This post follows a nanobody (VHH) as it is redesigned, a mutation or two at a time, against a MerR family transcriptional regulator from Nonomuraea muscovyensis. The target chain may be just one domain of the protein. MerR family regulators typically bind DNA through a helix-turn-helix domain.

Every structure and binding effect described here is computed, not measured, so treat them all as predictions rather than laboratory results.

Target sequence: MEQVADQLGTATEIARALHGLCANLTPAMIRGYAHRGHMVNRGHDKTGRPLYRVGDVLDLLIEKIAG

Starting nanobody: QVQLVESGGGLVQAGDSLRLSCAASGRTSGIKASGWFRQALGKEREFVAVINLILGFPYYTDSVKGRFTISRDNAKNTVYLQMNSLKPEDTAVYYCARSRGPLMRAAPNEKNYDYWGQGTQVTVSS

The predicted pose of the binder on its target:
């Protein structure tokens, strides 16, 4: 069984999945982190959308919260 | 300036449970993750588990998933490793480690941990 941090998702899927932890996390913020080089895409889904690792998003969110 | 003290190690039989504790003291501001490593006799030290102290997300090495649970009590500055269904291959010295990084992307790498305890022995007899 795959652990949460190892799961991949689109920016929208990850924002939805993490909504209960941080309601202010948007797909645009996730895509922005990738555009600015703070994290890399981990592939693409069947429709060509970039996939991101949940753990990479969590690390960036934690740094934002913790300062 | 951070001191980590492990406790809860001991001698148990295969199938038993054991709970390790890691209490932190000193200047703990800025510490974002706490984890456990172990070193069996004649082997390199290996990653076991880590928990993010801000959001509470855990991450485990494959060999302990489903058997070990890492948890935190931020009020006590303490992290726990509940070890169930213990096997002789779990025999090792268990080390607590803490990091200023969140570690969800780099958890297995020991060089990313800033503070280490002195270790507690866990011995599982068959």
């Amino acid at each position: 069984m795959e652990q949460v941090a190892d799961q991949l998702g689109t920016a929208t899927e990850i924002a939805r999945a993490l909504h209960g932890l941080c309601a202010n996390l948007t797909p645009a913020m996730i895509r922005g982190y990738a555009h600015r080089g703070h994290m890399v895409n981990r592939g693409h889904d069947k429709t060509g959308r970039p996939l991101y690792r949940v753990g990479d998003v969590l690390d960036l969110l934690i740094e934002k919260i913790a300062g | 300036q951070v001191q980590l003290v492990e406790s809860g190690g001991g001698l148990v039989q295969a199938g038993d449970s054991l709970r390790l504790s890691c209490a932190a003291s000193g200047r703990t501001s800025g510490i974002k993750a706490s984890g456990w490593f172990r070193q069996a006799l004649g082997k390199e030290r290996e990653f076991v588990a880590v928990i993010n102290l801000i959001l509470g997300f855990p991450y485990y090495t494959d060999s302990v998933k489903g058997r070990f649970t890492i948890s935190r009590d931020n009020a006590k500055n303490t992290v726990y490793l509940q070890m169930n269904s213990l096997k002789p291959e779990d025999t090792a010295v268990y080390y607590c480690a803490r990091s200023r990084g969140p570690l969800m992307r780099a958890a297995p790498n020991e060089k990313n941990y800033d503070y280490w305890g002195q270790g507690t022995q866990v011995t599982v007899s068959s």

Residues are numbered straight along each chain, not by an antibody scheme. The starting design is the first baseline, and a mutant replaces it only when predicted to be better. How it sits is an open question: the model cannot place it on the target with confidence, so its contacts are unknown. Its three binding loops, CDR1 to CDR3, are the natural places to look.

### Mutant 1: P102A and L103V

Both residues sit in CDR3 of the binder, and their contacts in the baseline are unresolved. The mutations trim two greasy side chains, and P102A also removes a rigid proline. Verdict on P102A with L103V?

Result: Neutral, by prediction. The mutant has no trustworthy pose either, so contacts cannot explain the outcome. The baseline stays.

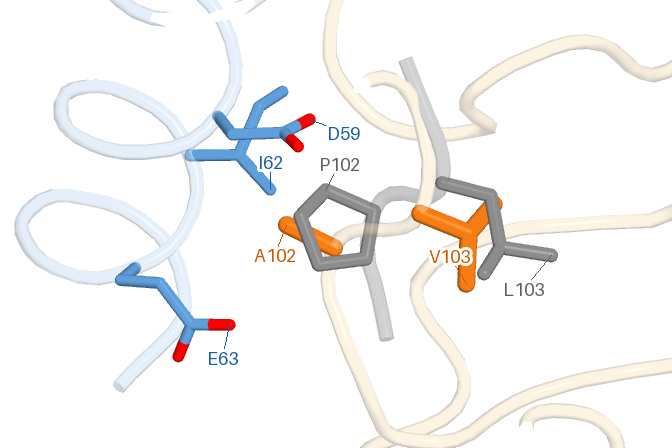
Close-up of P102A and L103V, with old side chains gray, new ones orange and target residues D59, I62 and E63 blue. In every panel, a dashed line is a polar contact in that particular model; the description keeps to bonds found in a majority of the models.

### Mutant 2: M104F

M104, also in CDR3, has no reliable contacts to report. The mutation swaps a flexible, greasy chain for an aromatic ring. Does M104F strengthen or weaken the complex with the target?

Result: It is predicted to weaken it. The pose remains unresolved, so the structure offers no reason. The starting design is still the baseline.

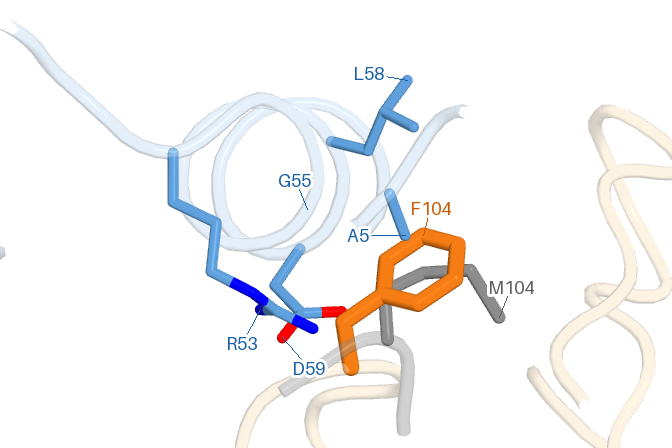
Close-up of M104F near target residues A5, R53, G55, L58 and D59.

### Mutant 3: P102L and R105Q

Here P102 becomes a flexible leucine, while R105, further along CDR3, gives up its positive charge for a neutral, polar glutamine. Neither old residue has a dependable contact. Do these mutations hurt the binder's binding?

Result: Yes, the pair is expected to hurt it. Without a reliable pose before or after, neither mutation can be singled out. The baseline is unchanged.

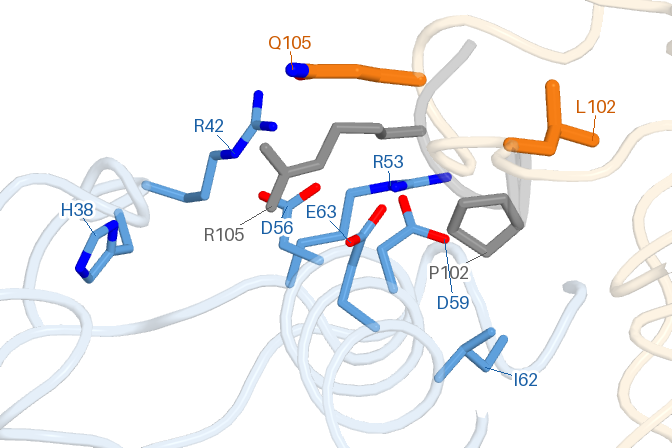
Close-up of P102L and R105Q near target residues H38, R42, R53, D56, D59, I62 and E63.

### Mutant 4: N52D and F57V

Attention moves to CDR2. N52D introduces a negative charge, and F57V replaces an aromatic ring with a smaller greasy side chain. The old contacts are again unknown. Verdict on N52D with F57V?

Result: Beneficial, by prediction, and this mutant becomes the baseline. The model now settles on a pose, with D52 against the target's I62 and V57 against its L58. A compact greasy valine plausibly suits L58, but the two mutations arrive together, so neither earns the credit alone.

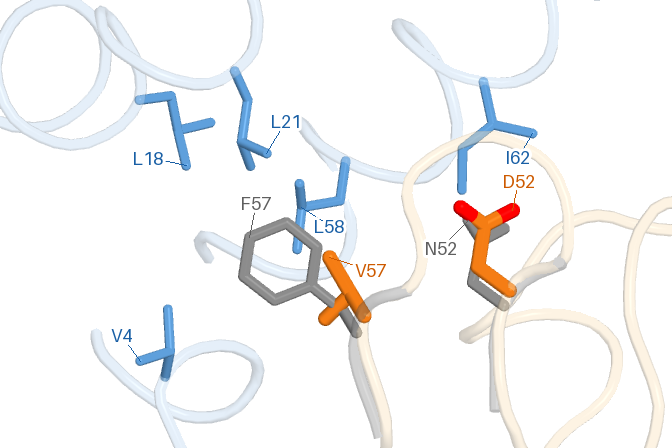
Close-up of N52D and F57V near target residues V4, L18, L21, L58 and I62.

### Mutant 5: Y59L

In the baseline, Y59 of CDR2 rests on the target's Q3, A5 and D6 and hydrogen-bonds to D6. Leucine is greasy too, but has neither ring nor hydroxyl. Does Y59L strengthen or weaken the complex with the target?

Result: It is predicted to weaken it greatly, and the confident pose disappears. The likely reason is that leucine cannot replace tyrosine's mix of aromatic surface and hydrogen bonding beside polar Q3 and acidic D6. The baseline keeps Y59.

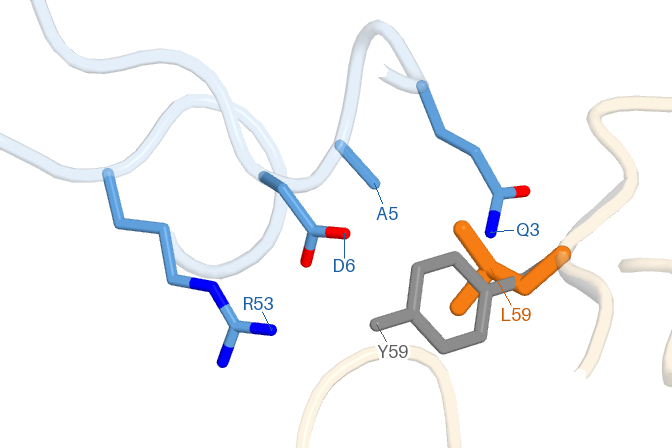
Close-up of Y59L, laid onto the earlier design's pose, near target residues Q3, A5, D6 and R53.

### Mutant 6: K32N

K32, in CDR1, lies along the target's I62, E63 and A66 and forms a salt bridge with E63. Asparagine is shorter and uncharged. Does K32N hurt the binder's binding?

Result: Yes, severely, according to the model, which no longer finds a dependable pose. Asparagine cannot form that salt bridge, which probably matters next to an acidic residue. K32 stays in the baseline.

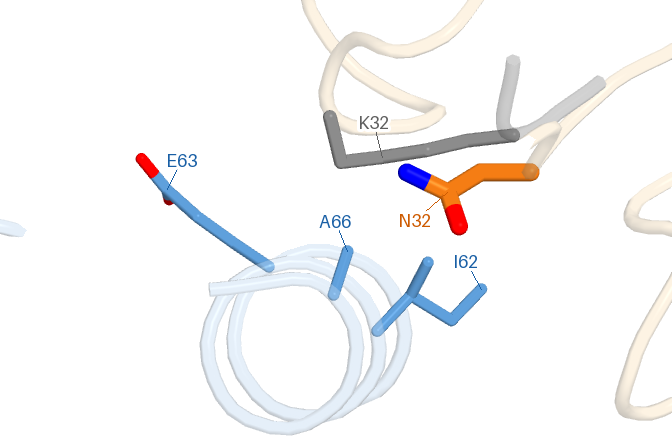
Close-up of K32N near target residues I62, E63 and A66.

### Mutant 7: P58V

P58 sits in CDR2 between V57 and Y59, making only marginal contact with the target's Q3. Valine is also greasy, but lacks proline's rigid ring. Verdict on P58V?

Result: Detrimental, by a large predicted margin, with the pose lost. So slight a contact does not explain so big a drop. One inference is that proline's stiffness helps the loop hold its shape. The baseline keeps P58.

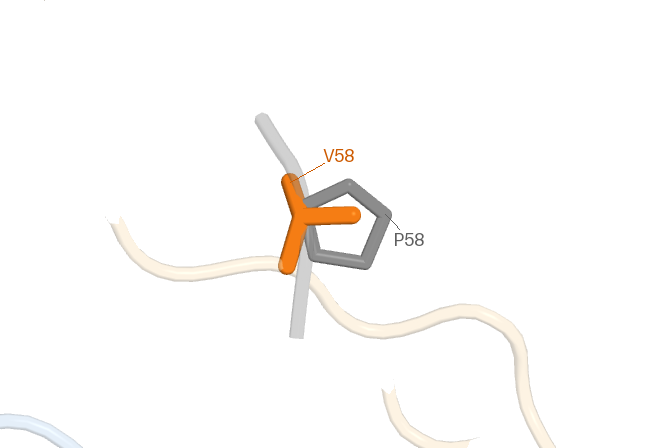
Close-up of P58V, where no target residue is close enough to be drawn.

### Mutant 8: L55F

L55, in CDR2, touches the target's I62, a greasy residue on a helix. Phenylalanine is larger and aromatic. Does L55F strengthen or weaken the complex with the target?

Result: It is predicted to strengthen it greatly, and the mutant becomes the baseline. F55 reaches the target's L21, L58, L61, I62 and I65, even though the binder's K65 loses a hydrogen bond to the backbone of the target's M1. The likely reason is size: the larger ring covers more of a greasy patch.

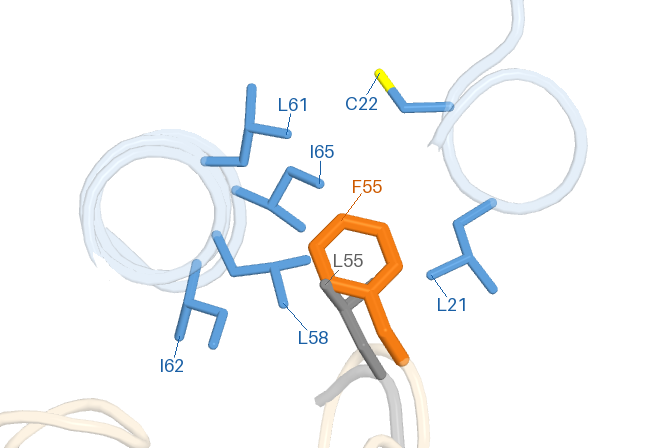
Close-up of L55F near target residues L21, C22, L58, L61, I62 and I65.

### Mutant 9: D52N and P58I

D52 lies against the target's I62, and P58 still makes its marginal contact with Q3. D52N removes a negative charge at nearly constant size; P58I replaces the rigid proline with a bulkier greasy residue. Do these mutations hurt the binder's binding?

Result: Yes, very badly, by prediction, and the pose is lost. Losing proline's stiffness may again be to blame, as P58V alone also fails. What D52N contributes cannot be separated. Both old residues stay in the baseline.

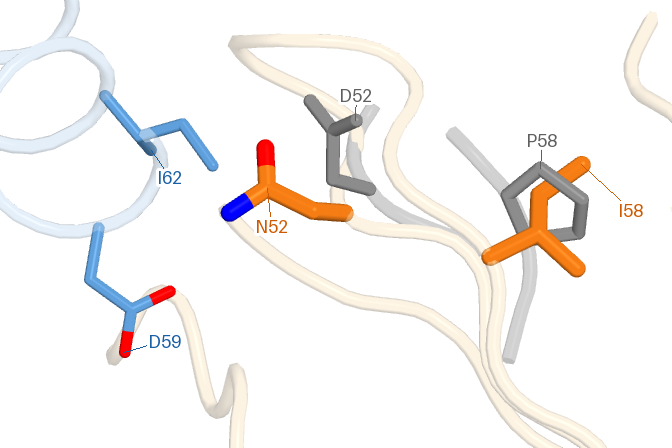
Close-up of D52N and P58I, laid onto the earlier design's pose, near target residues D59 and I62.

### Mutant 10: I54V and M104F

I54, in CDR2, packs against the target's I62, I65 and A66. M104, in CDR3, meets A5, G55 and D59, and its backbone hydrogen-bonds to D59. M104F returns here in a different background. Verdict on I54V with M104F?

Result: Beneficial, by prediction, and the pair joins the baseline. V54 keeps I62 and I65 but gives up A66. F104 adds contacts with L58 and I62, plus a backbone hydrogen bond to R53. Nearby, V57 gains V4, and R105 gains a salt bridge with D59. The larger aromatic ring probably helps cover greasy L58 and I62, though the pairing leaves the credit shared.

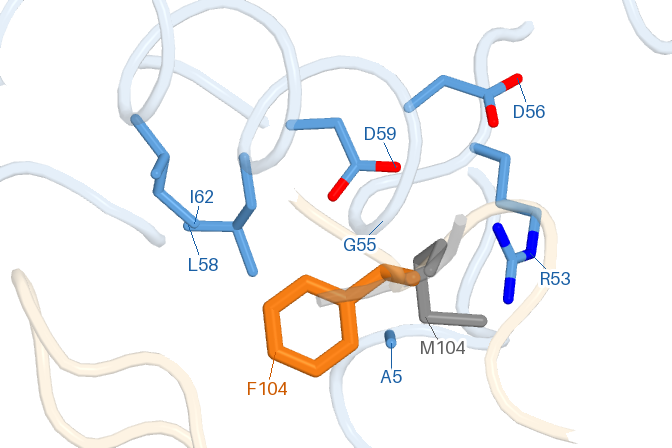
Close-up of M104F near target residues A5, R53, G55, D56, L58, D59 and I62.

### Mutant 11: Y59N and F104Y

Y59 still holds the target's Q3, A5 and D6, with its hydrogen bond to D6. F104 covers A5, G55, L58, D59 and I62. Y59N removes a ring; F104Y adds a hydroxyl to one. Does the pair strengthen or weaken the complex with the target?

Result: It is predicted to weaken it drastically, and no reliable pose survives. Asparagine is polar but has no aromatic surface, a plausible cause given that Y59L also fails. The part played by F104Y is unclear. The baseline is unchanged.

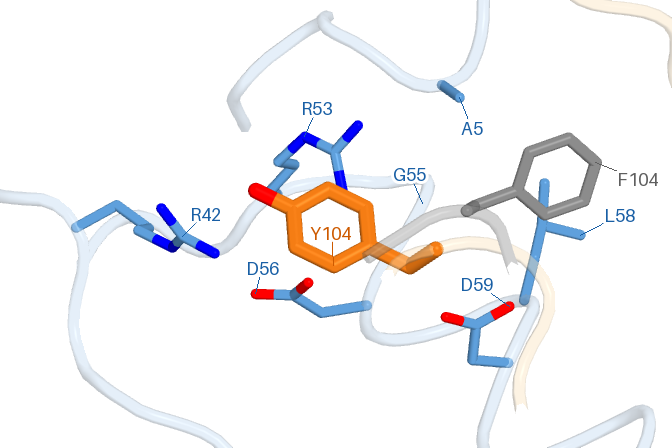
Close-up of F104Y, laid onto the earlier design's pose, near target residues A5, R42, R53, G55, D56, L58 and D59.

### Mutant 12: P102S and R105F

P102 touches the target's D59, I62 and E63. R105 packs against D59, pairs with it in a salt bridge and hydrogen-bonds to it through its backbone. The mutations bring in a small polar serine and a greasy aromatic ring. Do they hurt the binder's binding?

Result: Yes, to a large degree, by prediction. S102 keeps only D59. F105 retains the packing and backbone hydrogen bond but loses the salt bridge, and V57 loses V4. A greasy ring is probably a poor match for acidic D59, though the two effects cannot be separated. The baseline stands.

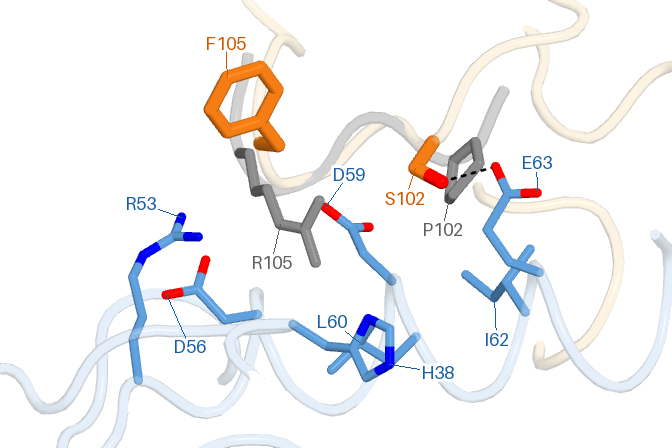
Close-up of P102S and R105F near target residues H38, R53, D56, D59, L60, I62 and E63.

### Mutant 13: F55M and F104Y

F55 covers the target's L21, C22, L58, L61, I62 and I65, while F104 spans A5 to I62 and makes backbone hydrogen bonds to R53 and D59. F55M gives up a ring for a flexible chain; F104Y adds a hydroxyl. Verdict on the pair?

Result: Detrimental, and heavily so, by prediction, with the pose gone. Methionine may fill the greasy patch less well than a ring, but F104Y changes at the same time, so the cause stays open. Both phenylalanines remain in the baseline.

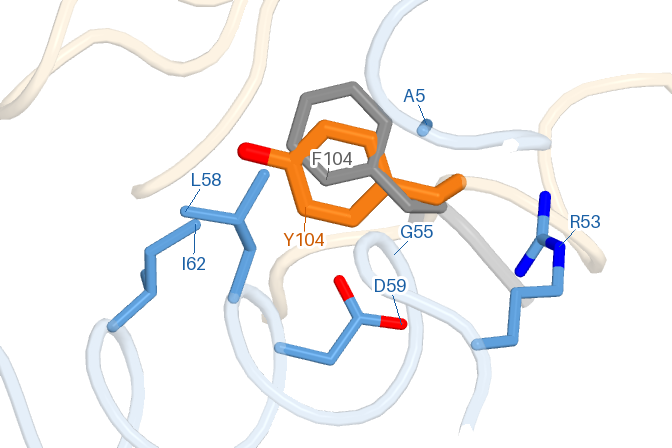
Close-up of F104Y, laid onto the earlier design's pose, near target residues A5, R53, G55, L58, D59 and I62.

### Mutant 14: K32T and P102K

K32 still pairs with the target's E63 and packs on I62, E63 and A66; P102 touches D59, I62 and E63. The mutations remove a positive charge from CDR1 and add one in CDR3. Do they strengthen or weaken the complex with the target?

Result: They are predicted to weaken it, plainly but not drastically. T32 keeps only I62, and K102 makes only slight contact with D59. R105 gains L60, while F104 loses I62. Uncharged threonine cannot replace the salt bridge to E63, a likely part of the loss, though the mutations are not tested apart. The baseline holds.

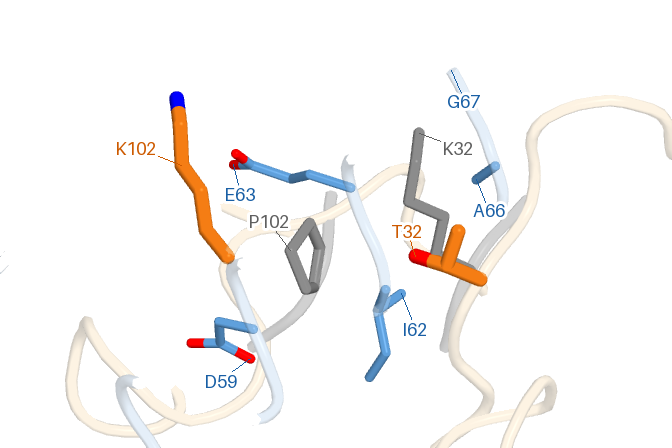
Close-up of K32T and P102K near target residues D59, I62, E63, A66 and G67.

### Mutant 15: F55P and F104V

The same two phenylalanines change again, with their contacts as before: F55 on the greasy helical patch, F104 on the target's A5, G55, L58, D59 and I62. Both replacements are smaller and lack an aromatic ring. Do they hurt the binder's binding?

Result: Yes, very strongly, the model predicts, and the pose is lost. Losing two large greasy surfaces together is a reasonable explanation, but their shares are unknown. The baseline is kept.

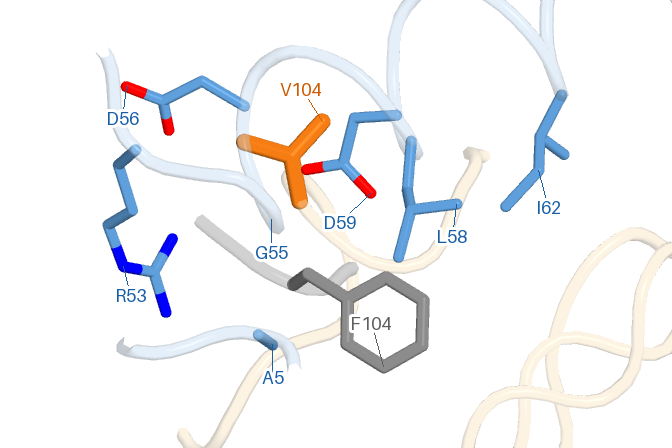
Close-up of F104V, laid onto the earlier design's pose, near target residues A5, R53, G55, D56, L58, D59 and I62.

### Mutant 16: F104H and R105N

F104 still has its broad packing and backbone hydrogen bonds, and R105 its salt bridge with the target's D59. Histidine keeps an aromatic ring but is more polar; asparagine is polar and uncharged. Verdict on F104H with R105N?

Result: Neutral, by prediction. H104 loses only I62 and keeps both backbone hydrogen bonds. N105 keeps its backbone hydrogen bond to D59 but loses the packing and salt bridge, and L103 loses its own backbone hydrogen bond to D59. The retained ring and backbone bonds may offset those losses. The baseline does not change.

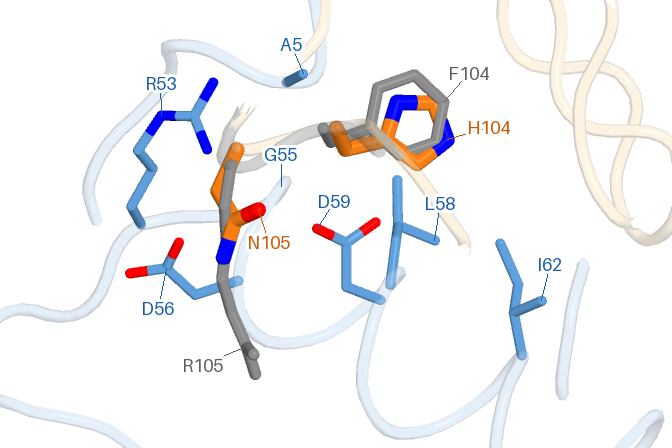
Close-up of F104H and R105N near target residues A5, R53, G55, D56, L58, D59 and I62.

### Mutant 17: A33G

A33, in CDR1 beside K32, has no steady contact with the target. Glycine removes its small side chain and allows the backbone more freedom. Does A33G strengthen or weaken the complex with the target?

Result: It is predicted to strengthen it, and the mutant becomes the baseline. G33 makes no steady contact either, and P102 even loses its packing on I62, so the contacts do not explain the gain.

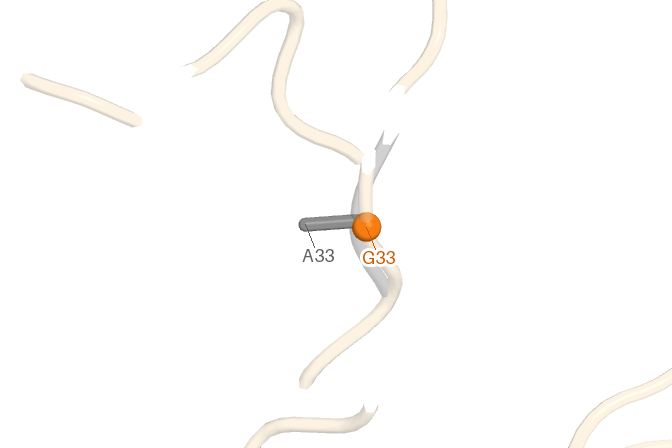
Close-up of A33G, where no target residue is close enough to be drawn.

### The final design

The A33G mutant is the best design overall, predicted to be far better than the start, with a confident modelled interface. It carries A33G, N52D, I54V, L55F, F57V and M104F.

Final nanobody: QVQLVESGGGLVQAGDSLRLSCAASGRTSGIKGSGWFRQALGKEREFVAVIDLVFGVPYYTDSVKGRFTISRDNAKNTVYLQMNSLKPEDTAVYYCARSRGPLFRAAPNEKNYDYWGQGTQVTVSS

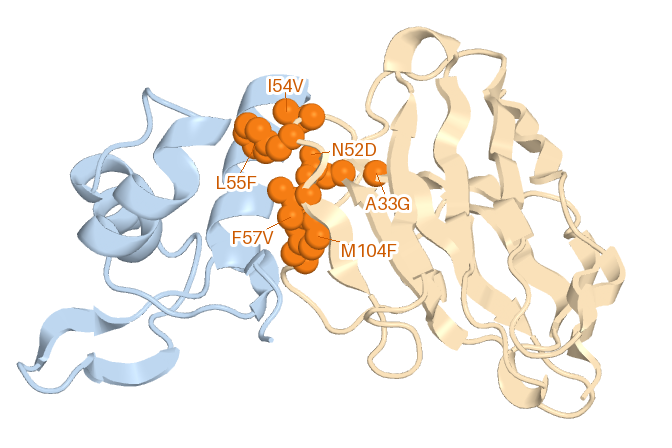
The whole final complex, with the target pale blue, the binder pale orange and the side chains that differ from the start shown as orange spheres.

### What this target wants from a binder

The predictions favor a greasy CDR2 set against the target's helices. Position 55 wants a large aromatic side chain over L21, L58, L61, I62 and I65: L55F helps greatly on its own, while methionine and proline fail, though only alongside changes at F104. Small greasy valines fit at 54 and 57, but each arrives with a partner mutation.

Position 59 wants tyrosine, which combines a ring with a hydrogen bond to the target's D6; leucine fails alone and asparagine fails in a pair. Position 58 favors proline despite its marginal contact, since valine fails alone and isoleucine fails beside D52N. Aspartate at 52 belongs to the successful background, but its own value is never isolated.

In CDR1, position 32 wants a positive charge facing the target's E63. Asparagine is very costly there, and threonine appears in a weaker pair. Glycine at 33 is favored for reasons the contacts do not show.

In CDR3, an aromatic residue at 104 looks useful, but depends on context: phenylalanine is unfavorable in the starting design and part of a gain later. Histidine is tolerated beside R105N, while tyrosine and valine appear only in failing pairs. At 105, arginine pairs with the target's D59, yet the neutral result with asparagine suggests that the salt bridge is not indispensable. Proline at 102 remains the safer choice, as serine, lysine and leucine all appear in weaker pairs.

What the predictions advise against, then, is shrinking F55, removing the ring at Y59, neutralizing K32 or replacing P58.